Client: A glutamate juts out beside a pair of leucines at this site on my target, the chaperone modulatory protein CbpM from Maricaulis.

The target sequence is: MSENLTANEIIDAVAALTAERLTTYIEIGIIMPIQGEAGPLFAPVDCARLQLICELEQSHELADEALEMVMSLVDQLHSARADLQALGAAVDAQPVAVREQVLAAWRARRGG

My starting minibinder is: VEERFERLLREFREELERILREYAGDPEEAEYRILEAYTEYYRRARRLAEELLEEAERRGHHHHRERRRIMALTRVALIEGYDEFLLAMSKL

Predicted structure:
Amino acid sequence: MSENLTANEIIDAVAALTAERLTTYIEIGIIMPIQGEAGPLFAPVDCARLQLICELEQSHELADEALEMVMSLVDQLHSARADLQALGAAVDAQPVAVREQVLAAWRARRGG
Amino acid sequence: VEERFERLLREFREELERILREYAGDPEEAEYRILEAYTEYYRRARRLAEELLEEAERRGHHHHRERRRIMALTRVALIEGYDEFLLAMSKL
């Protein structure tokens, strides 16, 4: 059901993806497939990432170095948002008094 | 224009929440459904961008600036969707 895809399968699944572009993305390190015995294997997360990469490259004709920089920033943004979400969940799990104290402190720092 | 992209993202987020609830006991199926939802969101965002670009071309006035704005909003929508996809996957 949810299985890793071969290179040919991922190329078929992602619009605008070619073997040449896929090779480039692996070489510059923005896609890191699992190495299987018959060749690279691509997880569902790789499929979603490739869809984004192909759209960004298609719309801007980015050089490989620029594409690498953009994907690094996208990953950093995700990490920051994931951390914020986890912190929010941890605060939400606290008693009301603690949550209100944290929120008041947060507003004071933002509002100055 | 921004409202239409925001609606797509909201609908996608709601679909992801539904999948996580309905397939909570089956992470392999949830993973497949989450990817499928992201693929559909991607297609919808591209279609919206194409429609807006065609509308801008038909108007003719200031279409260069409007085209740049539509492209920028599209990129943001795709990045936000990818981020939501990653968040949903992390909950499996």
């Amino acid at each position: 059901m949810s299985e890793n895809l071969t290179a040919n399968e991922i190329i078929d699944a992602v619009a605008a993806l070619t073997a040449e572009r896929l090779t480039t993305y692996i070489e510059i390190g923005i896609i890191m497939p699992i190495q299987g015995e018959a060749g690279p294997l691509f997880a569902p997360v790789d499929c979603a990432r490739l869809q984004l990469i192909c759209e960004l490259e298609q719309s801007h004709e980015l050089a490989d170095e620029a594409l690498e920089m953009v994907m690094s920033l996208v990953d950093q943004l995700h990490s920051a948002r994931a951390d914020l979400q986890a912190l929010g969940a941890a605060v939400d799990a606290q008693p009301v008094a603690v949550r209100e104290q944290v929120l008041a402190a947060w507003r004071a720092r933002r509002g100055g | 224009v921004e409202e239409r992209f925001e609606r797509l993202l909201r609908e996608f987020r709601e679909e992801l929440e539904r999948i996580l609830r309905e397939y909570a006991g089956d992470p392999e199926e949830a993973e497949y459904r989450i990817l499928e939802a992201y693929t559909e969101y991607y297609r919808r965002a591209r279609r919206l961008a194409e429609e807006l670009l065609e509308e801008a071309e038909r108007r003719g006035h200031h279409h260069h600036r409007e085209r740049r704005r539509i492209m920028a909003l599209t990129r943001v929508a795709l990045i936000e969707g990818y981020d939501e996809f990653l968040l949903a996957m992390s909950k499996l």

Consultant: That glutamate is the target's E55, and the leucines are L52 and L56. The binder meets the site with its second and third helices. All structures and effects on binding here are computed, not measured, and reflect how a structure prediction rates the interface.

Client: What happens with Y to M at position 42 of the binder?

Consultant: Y42, on helix 2, rests against the target's Q51 and E55. Computed binding goes up sharply, and this mutant becomes the parent sequence. M42 contacts the target's L52 instead, while the binder's Y38 gains a hydrogen bond to the backbone of target A48. A slim, flexible side chain probably suits the leucine and lets Y38 settle.

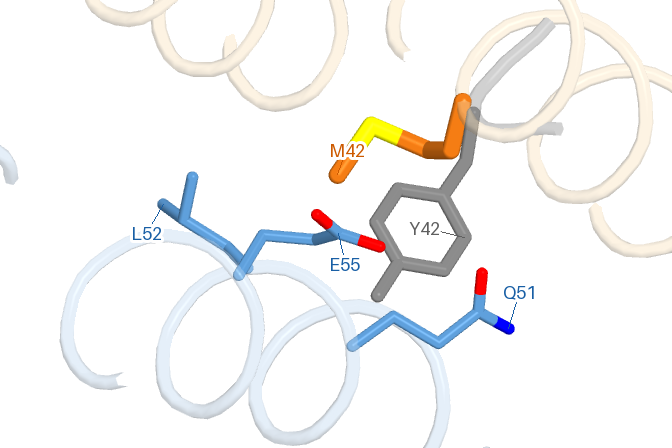
Y to M at position 42, with the old side chain gray, the new one orange, and target Q51, L52 and E55 blue. In every panel, a dashed line is a polar contact in that particular model; only those that persist from model to model count as bonds in the text.

Client: How about R to A at position 46 with E to Y at position 80?

Consultant: Both form salt bridges, R46 from helix 2 to target E55, and E80 from helix 3 to target R81. The pair is predicted to diminish binding greatly. The mutant cannot be placed reliably on the target, so its contacts are unknown. Losing two charge pairs is a plausible cause, but neither swap can be blamed alone.

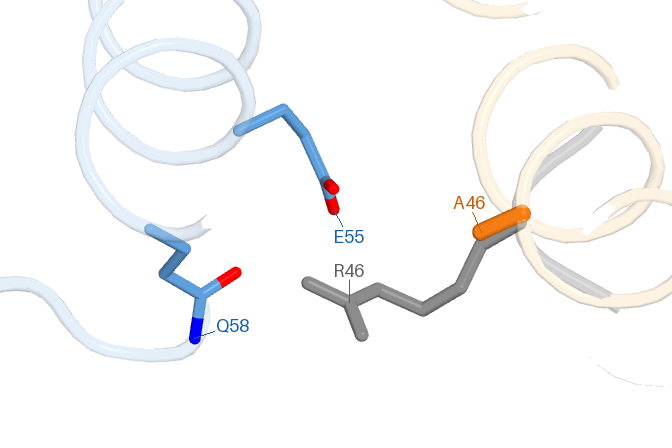
R to A at position 46, overlaid on the earlier design's pose, with target E55 and Q58.

Client: And Y to R at position 32 together with L to T at position 87?

Consultant: Y32, on helix 2, has no consistent partner, while L87, on helix 3, lies against target H78, A82 and Q85. This mutant is a better predicted binder, so both swaps join the parent sequence. R32 also lacks a consistent partner, and T87 only grazes H78 and Q85. The contacts don't explain the gain or show which swap supplies it.

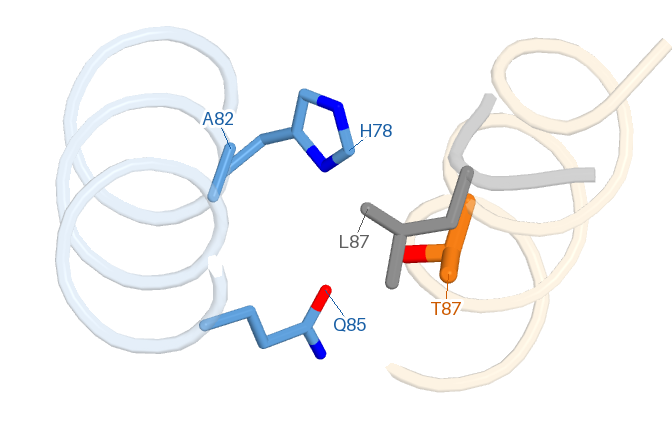
L to T at position 87, near target H78, A82 and Q85.

Client: What does L to R at position 78 do?

Consultant: L78, on helix 3, leans on target E55. The swap is predicted to be deleterious. R78 keeps that contact and adds a salt bridge to E55. Meanwhile, target R81 gains a hydrogen bond from binder T87 but loses its bridge to binder E80. The new charge pair may not repay the cost of putting a charge where a hydrophobic side chain fits.

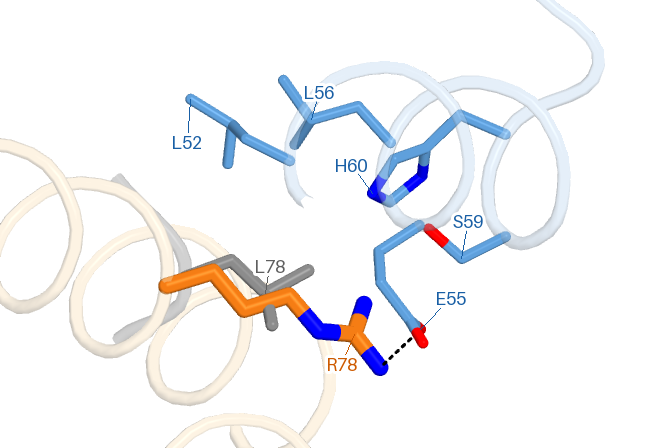
L to R at position 78, among target L52, E55, L56, S59 and H60.

Client: What about Y to M at position 38?

Consultant: Y38, on helix 2, sits against target A48 and Q51 and hydrogen bonds to the A48 backbone. Computed binding goes down steeply. M38 hardly reaches A48, and the binder's L35, T39 and E80 each lose a contact, though others appear elsewhere. Methionine apparently cannot replace the broad ring and its hydroxyl.

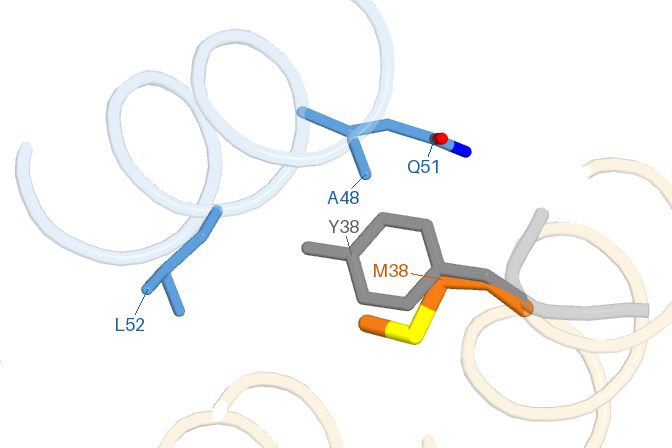
Y to M at position 38, beside target A48, Q51 and L52.

Client: Suppose the swap is M to L at position 42.

Consultant: In the parent sequence, M42 touches target L52. Leucine makes a poorer predicted binder. It contacts target Q51 instead, and binder Y38 loses both its hydrogen bond to the target backbone and its contact with Q51. Since both side chains are hydrophobic, the difference probably lies in leucine's shorter, branched shape.

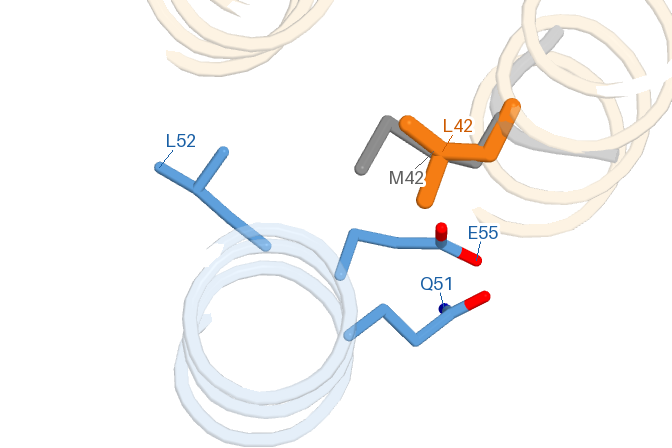
M to L at position 42, with target Q51, L52 and E55.

Client: How does I to R at position 79 fare?

Consultant: I79, on helix 3, meets target V74. This swap is predicted to diminish binding. R79 still touches V74 and extends to target L77, but binder E80 loses its salt bridge to target R81. These nonpolar partners likely offer little to a charged group.

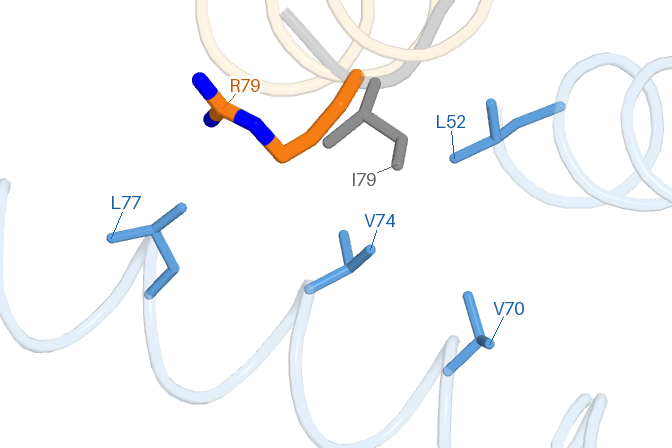
I to R at position 79, near target L52, V70, V74 and L77.

Client: And T to S at position 39?

Consultant: T39, on helix 2, both presses against target Q51 and hydrogen bonds to it. The change is predicted to be neutral, so the parent sequence keeps threonine. S39 preserves the hydrogen bond without the packing, and binder D83 stops packing against target H78. Threonine's methyl group seems dispensable.

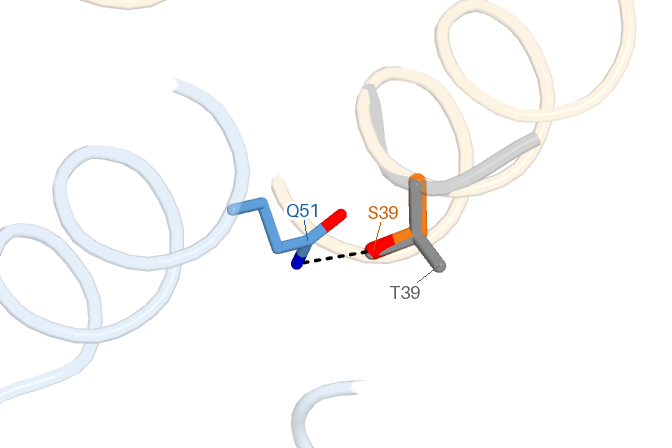
T to S at position 39, next to target Q51.

Client: What of E to S at position 80 plus F to R at position 85?

Consultant: On helix 3, E80 pairs with target R81, and F85 covers target V45 and A48. The result is a far poorer predicted binder. S80 has no stable contact, R85 retains only A48, and binder D83 no longer nestles against target H78. Placing a charge on a hydrophobic patch may be costly, though this mutant cannot separate that from the lost salt bridge.

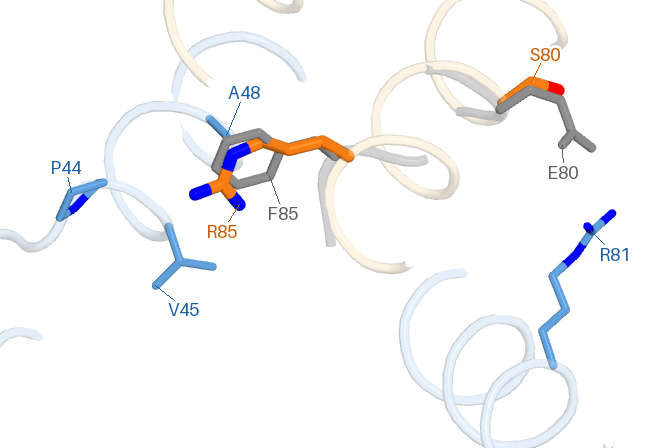
F to R at position 85 and E to S at position 80, with target P44, V45, A48 and R81.

Client: What comes of M to W at position 42 with T to N at position 74?

Consultant: M42 rests on target L52, and T74, on helix 3, just brushes target H60. Together the swaps are predicted to be strongly deleterious. W42 spans target Q51, L52 and E55, while N74 skims E55. Binder Y38 loses its hydrogen bond, and binder L35 and T39 lose some packing. The bulky ring may displace helix 2, but N74 could also contribute.

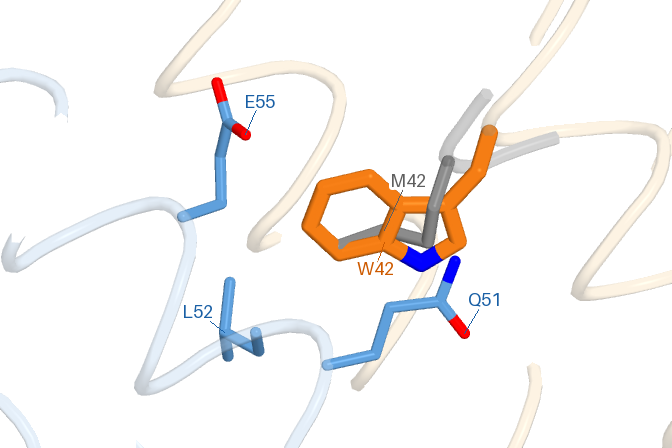
M to W at position 42, beside target Q51, L52 and E55.

Client: How about Y to S at position 82?

Consultant: The binder's Y82, on helix 3, lies among target A48, R49, L52 and V74, with a hydrogen bond to R49. Computed binding goes down a long way. S82 makes only faint contact with L52 and V74, and binder E80 loses its salt bridge. Serine is presumably too small to span the two target helices that the ring contacts.

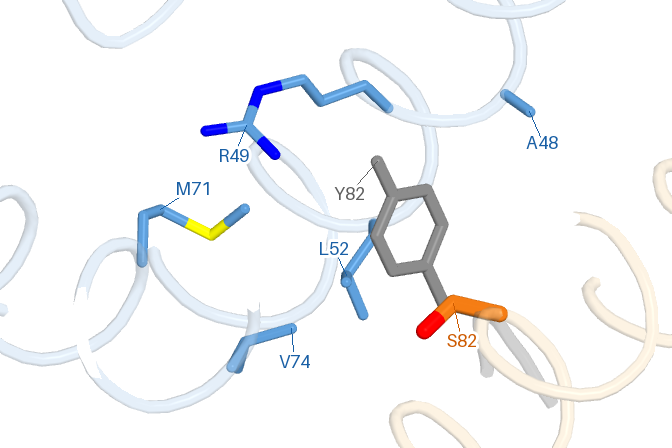
Y to S at position 82, among target A48, R49, L52, M71 and V74.

Client: And R to M at position 75?

Consultant: R75, on helix 3, touches target H60 and hydrogen bonds to it. The swap is predicted to boost binding and enters the parent sequence. M75 lies against target L56 as well as H60. That histidine also gains a hydrogen bond with the backbone of binder M71 and packing from binder T74. Methionine likely suits the leucine while letting its neighbors close around H60.

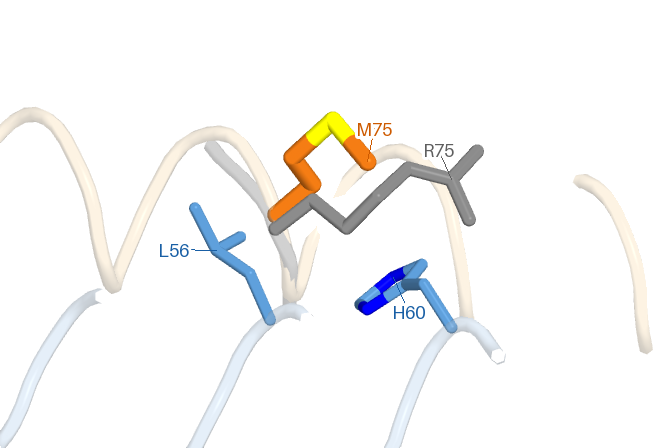
R to M at position 75, with target L56 and H60.

Client: What does F to E at position 85 do?

Consultant: F85 sits over target V45 and A48. This single swap is predicted to diminish binding severely. E85 keeps only A48, while binder T39 loses its packing and binder E80 its salt bridge. Both charged replacements at this position give up V45, which suggests that the patch needs a large nonpolar partner.

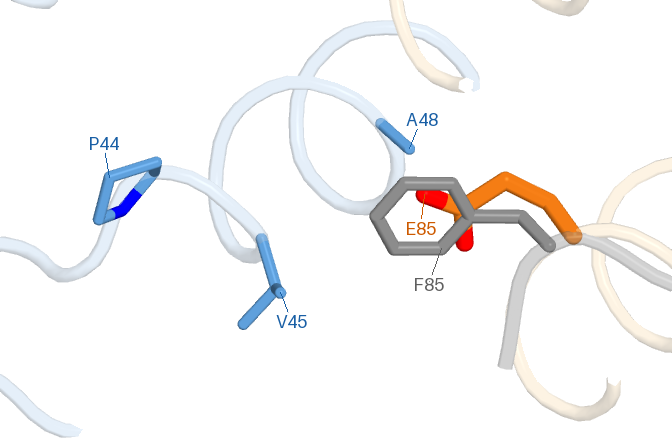
F to E at position 85, near target P44, V45 and A48.

Client: What about E to A at position 36?

Consultant: E36, on helix 2, makes no lasting contact with the target. Computed binding is essentially unchanged, and the swap is not kept. A36 makes none either, which probably explains the indifference.

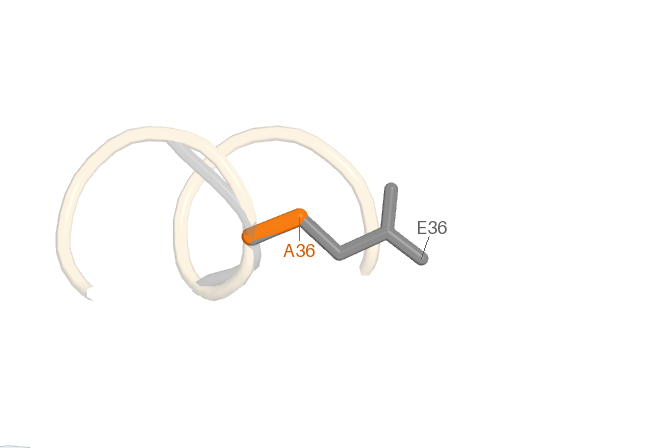
E to A at position 36, with no target residue near enough to draw.

Client: How does D to L at position 83 turn out?

Consultant: D83, on helix 3, touches and hydrogen bonds to target H78 and forms a salt bridge with target R81. Leucine is predicted to be neutral, so aspartate stays. L83 lies along target L77, H78 and R81, and binder E84 replaces E80 as a partner for R81. Added packing may offset the lost polar contacts.

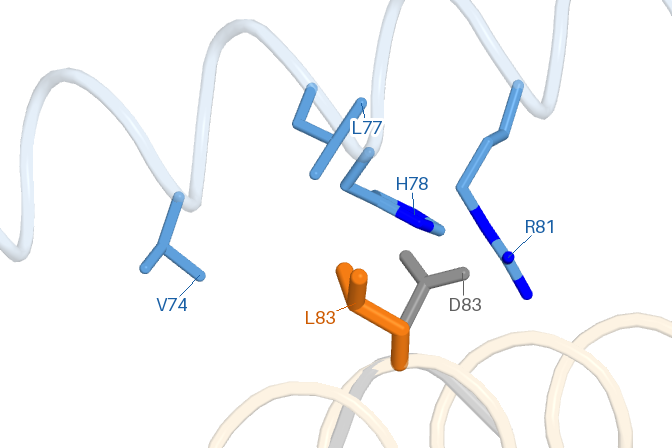
D to L at position 83, with target V74, L77, H78 and R81.

Client: And D to W at position 83?

Consultant: The parent sequence again has D83 engaging target H78 and R81. This mutant is a comparable predicted binder and is not carried forward. W83 covers target V74, L77, H78 and R81 and hydrogen bonds to the V74 backbone, while binder T74 and E80 lose their contacts with target H60 and R81, respectively. The gains and losses appear to cancel.

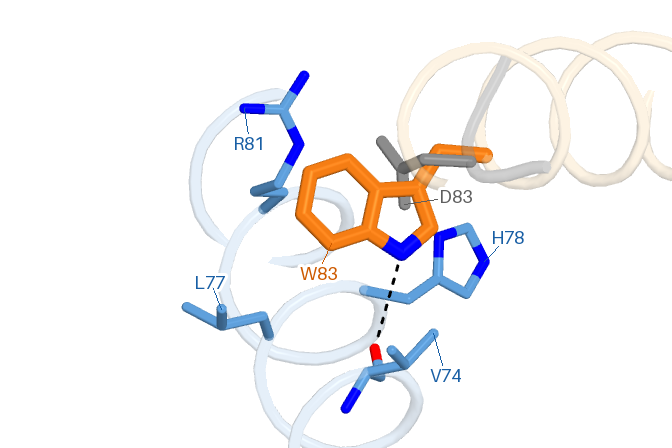
D to W at position 83, beside target V74, L77, H78 and R81.

Client: Which design comes out best overall?

Consultant: It combines Y to R at position 32, Y to M at position 42, R to M at position 75 and L to T at position 87. It is a far better predicted binder than the start, with a confidently modelled interface.

Its sequence is: VEERFERLLREFREELERILREYAGDPEEAERRILEAYTEYMRRARRLAEELLEEAERRGHHHHRERRRIMALTMVALIEGYDEFLTAMSKL

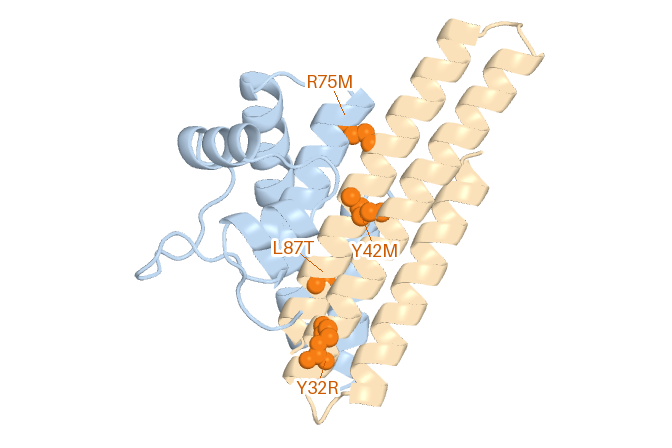
The final complex, with the target pale blue, the binder pale orange, and side chains that differ from the start as orange spheres.

Client: So what does this target want from a binder?

Consultant: The predictions favor an aromatic core around target A48, made of binder Y38, Y82 and F85, with both tyrosines also forming hydrogen bonds. They favor flexible methionines at binder positions 42 and 75, facing target L52 and L56, and hydrophobic residues over arginine at 78 and 79. Binder positions 36, 39 and 83 tolerate the swaps described, without gain.

The predictions argue against shrinking the tyrosines, putting a charge at 85, or using a branched or bulky side chain at 42. They also favor keeping the binder's R46 and E80, opposite target E55 and R81, over replacing both together.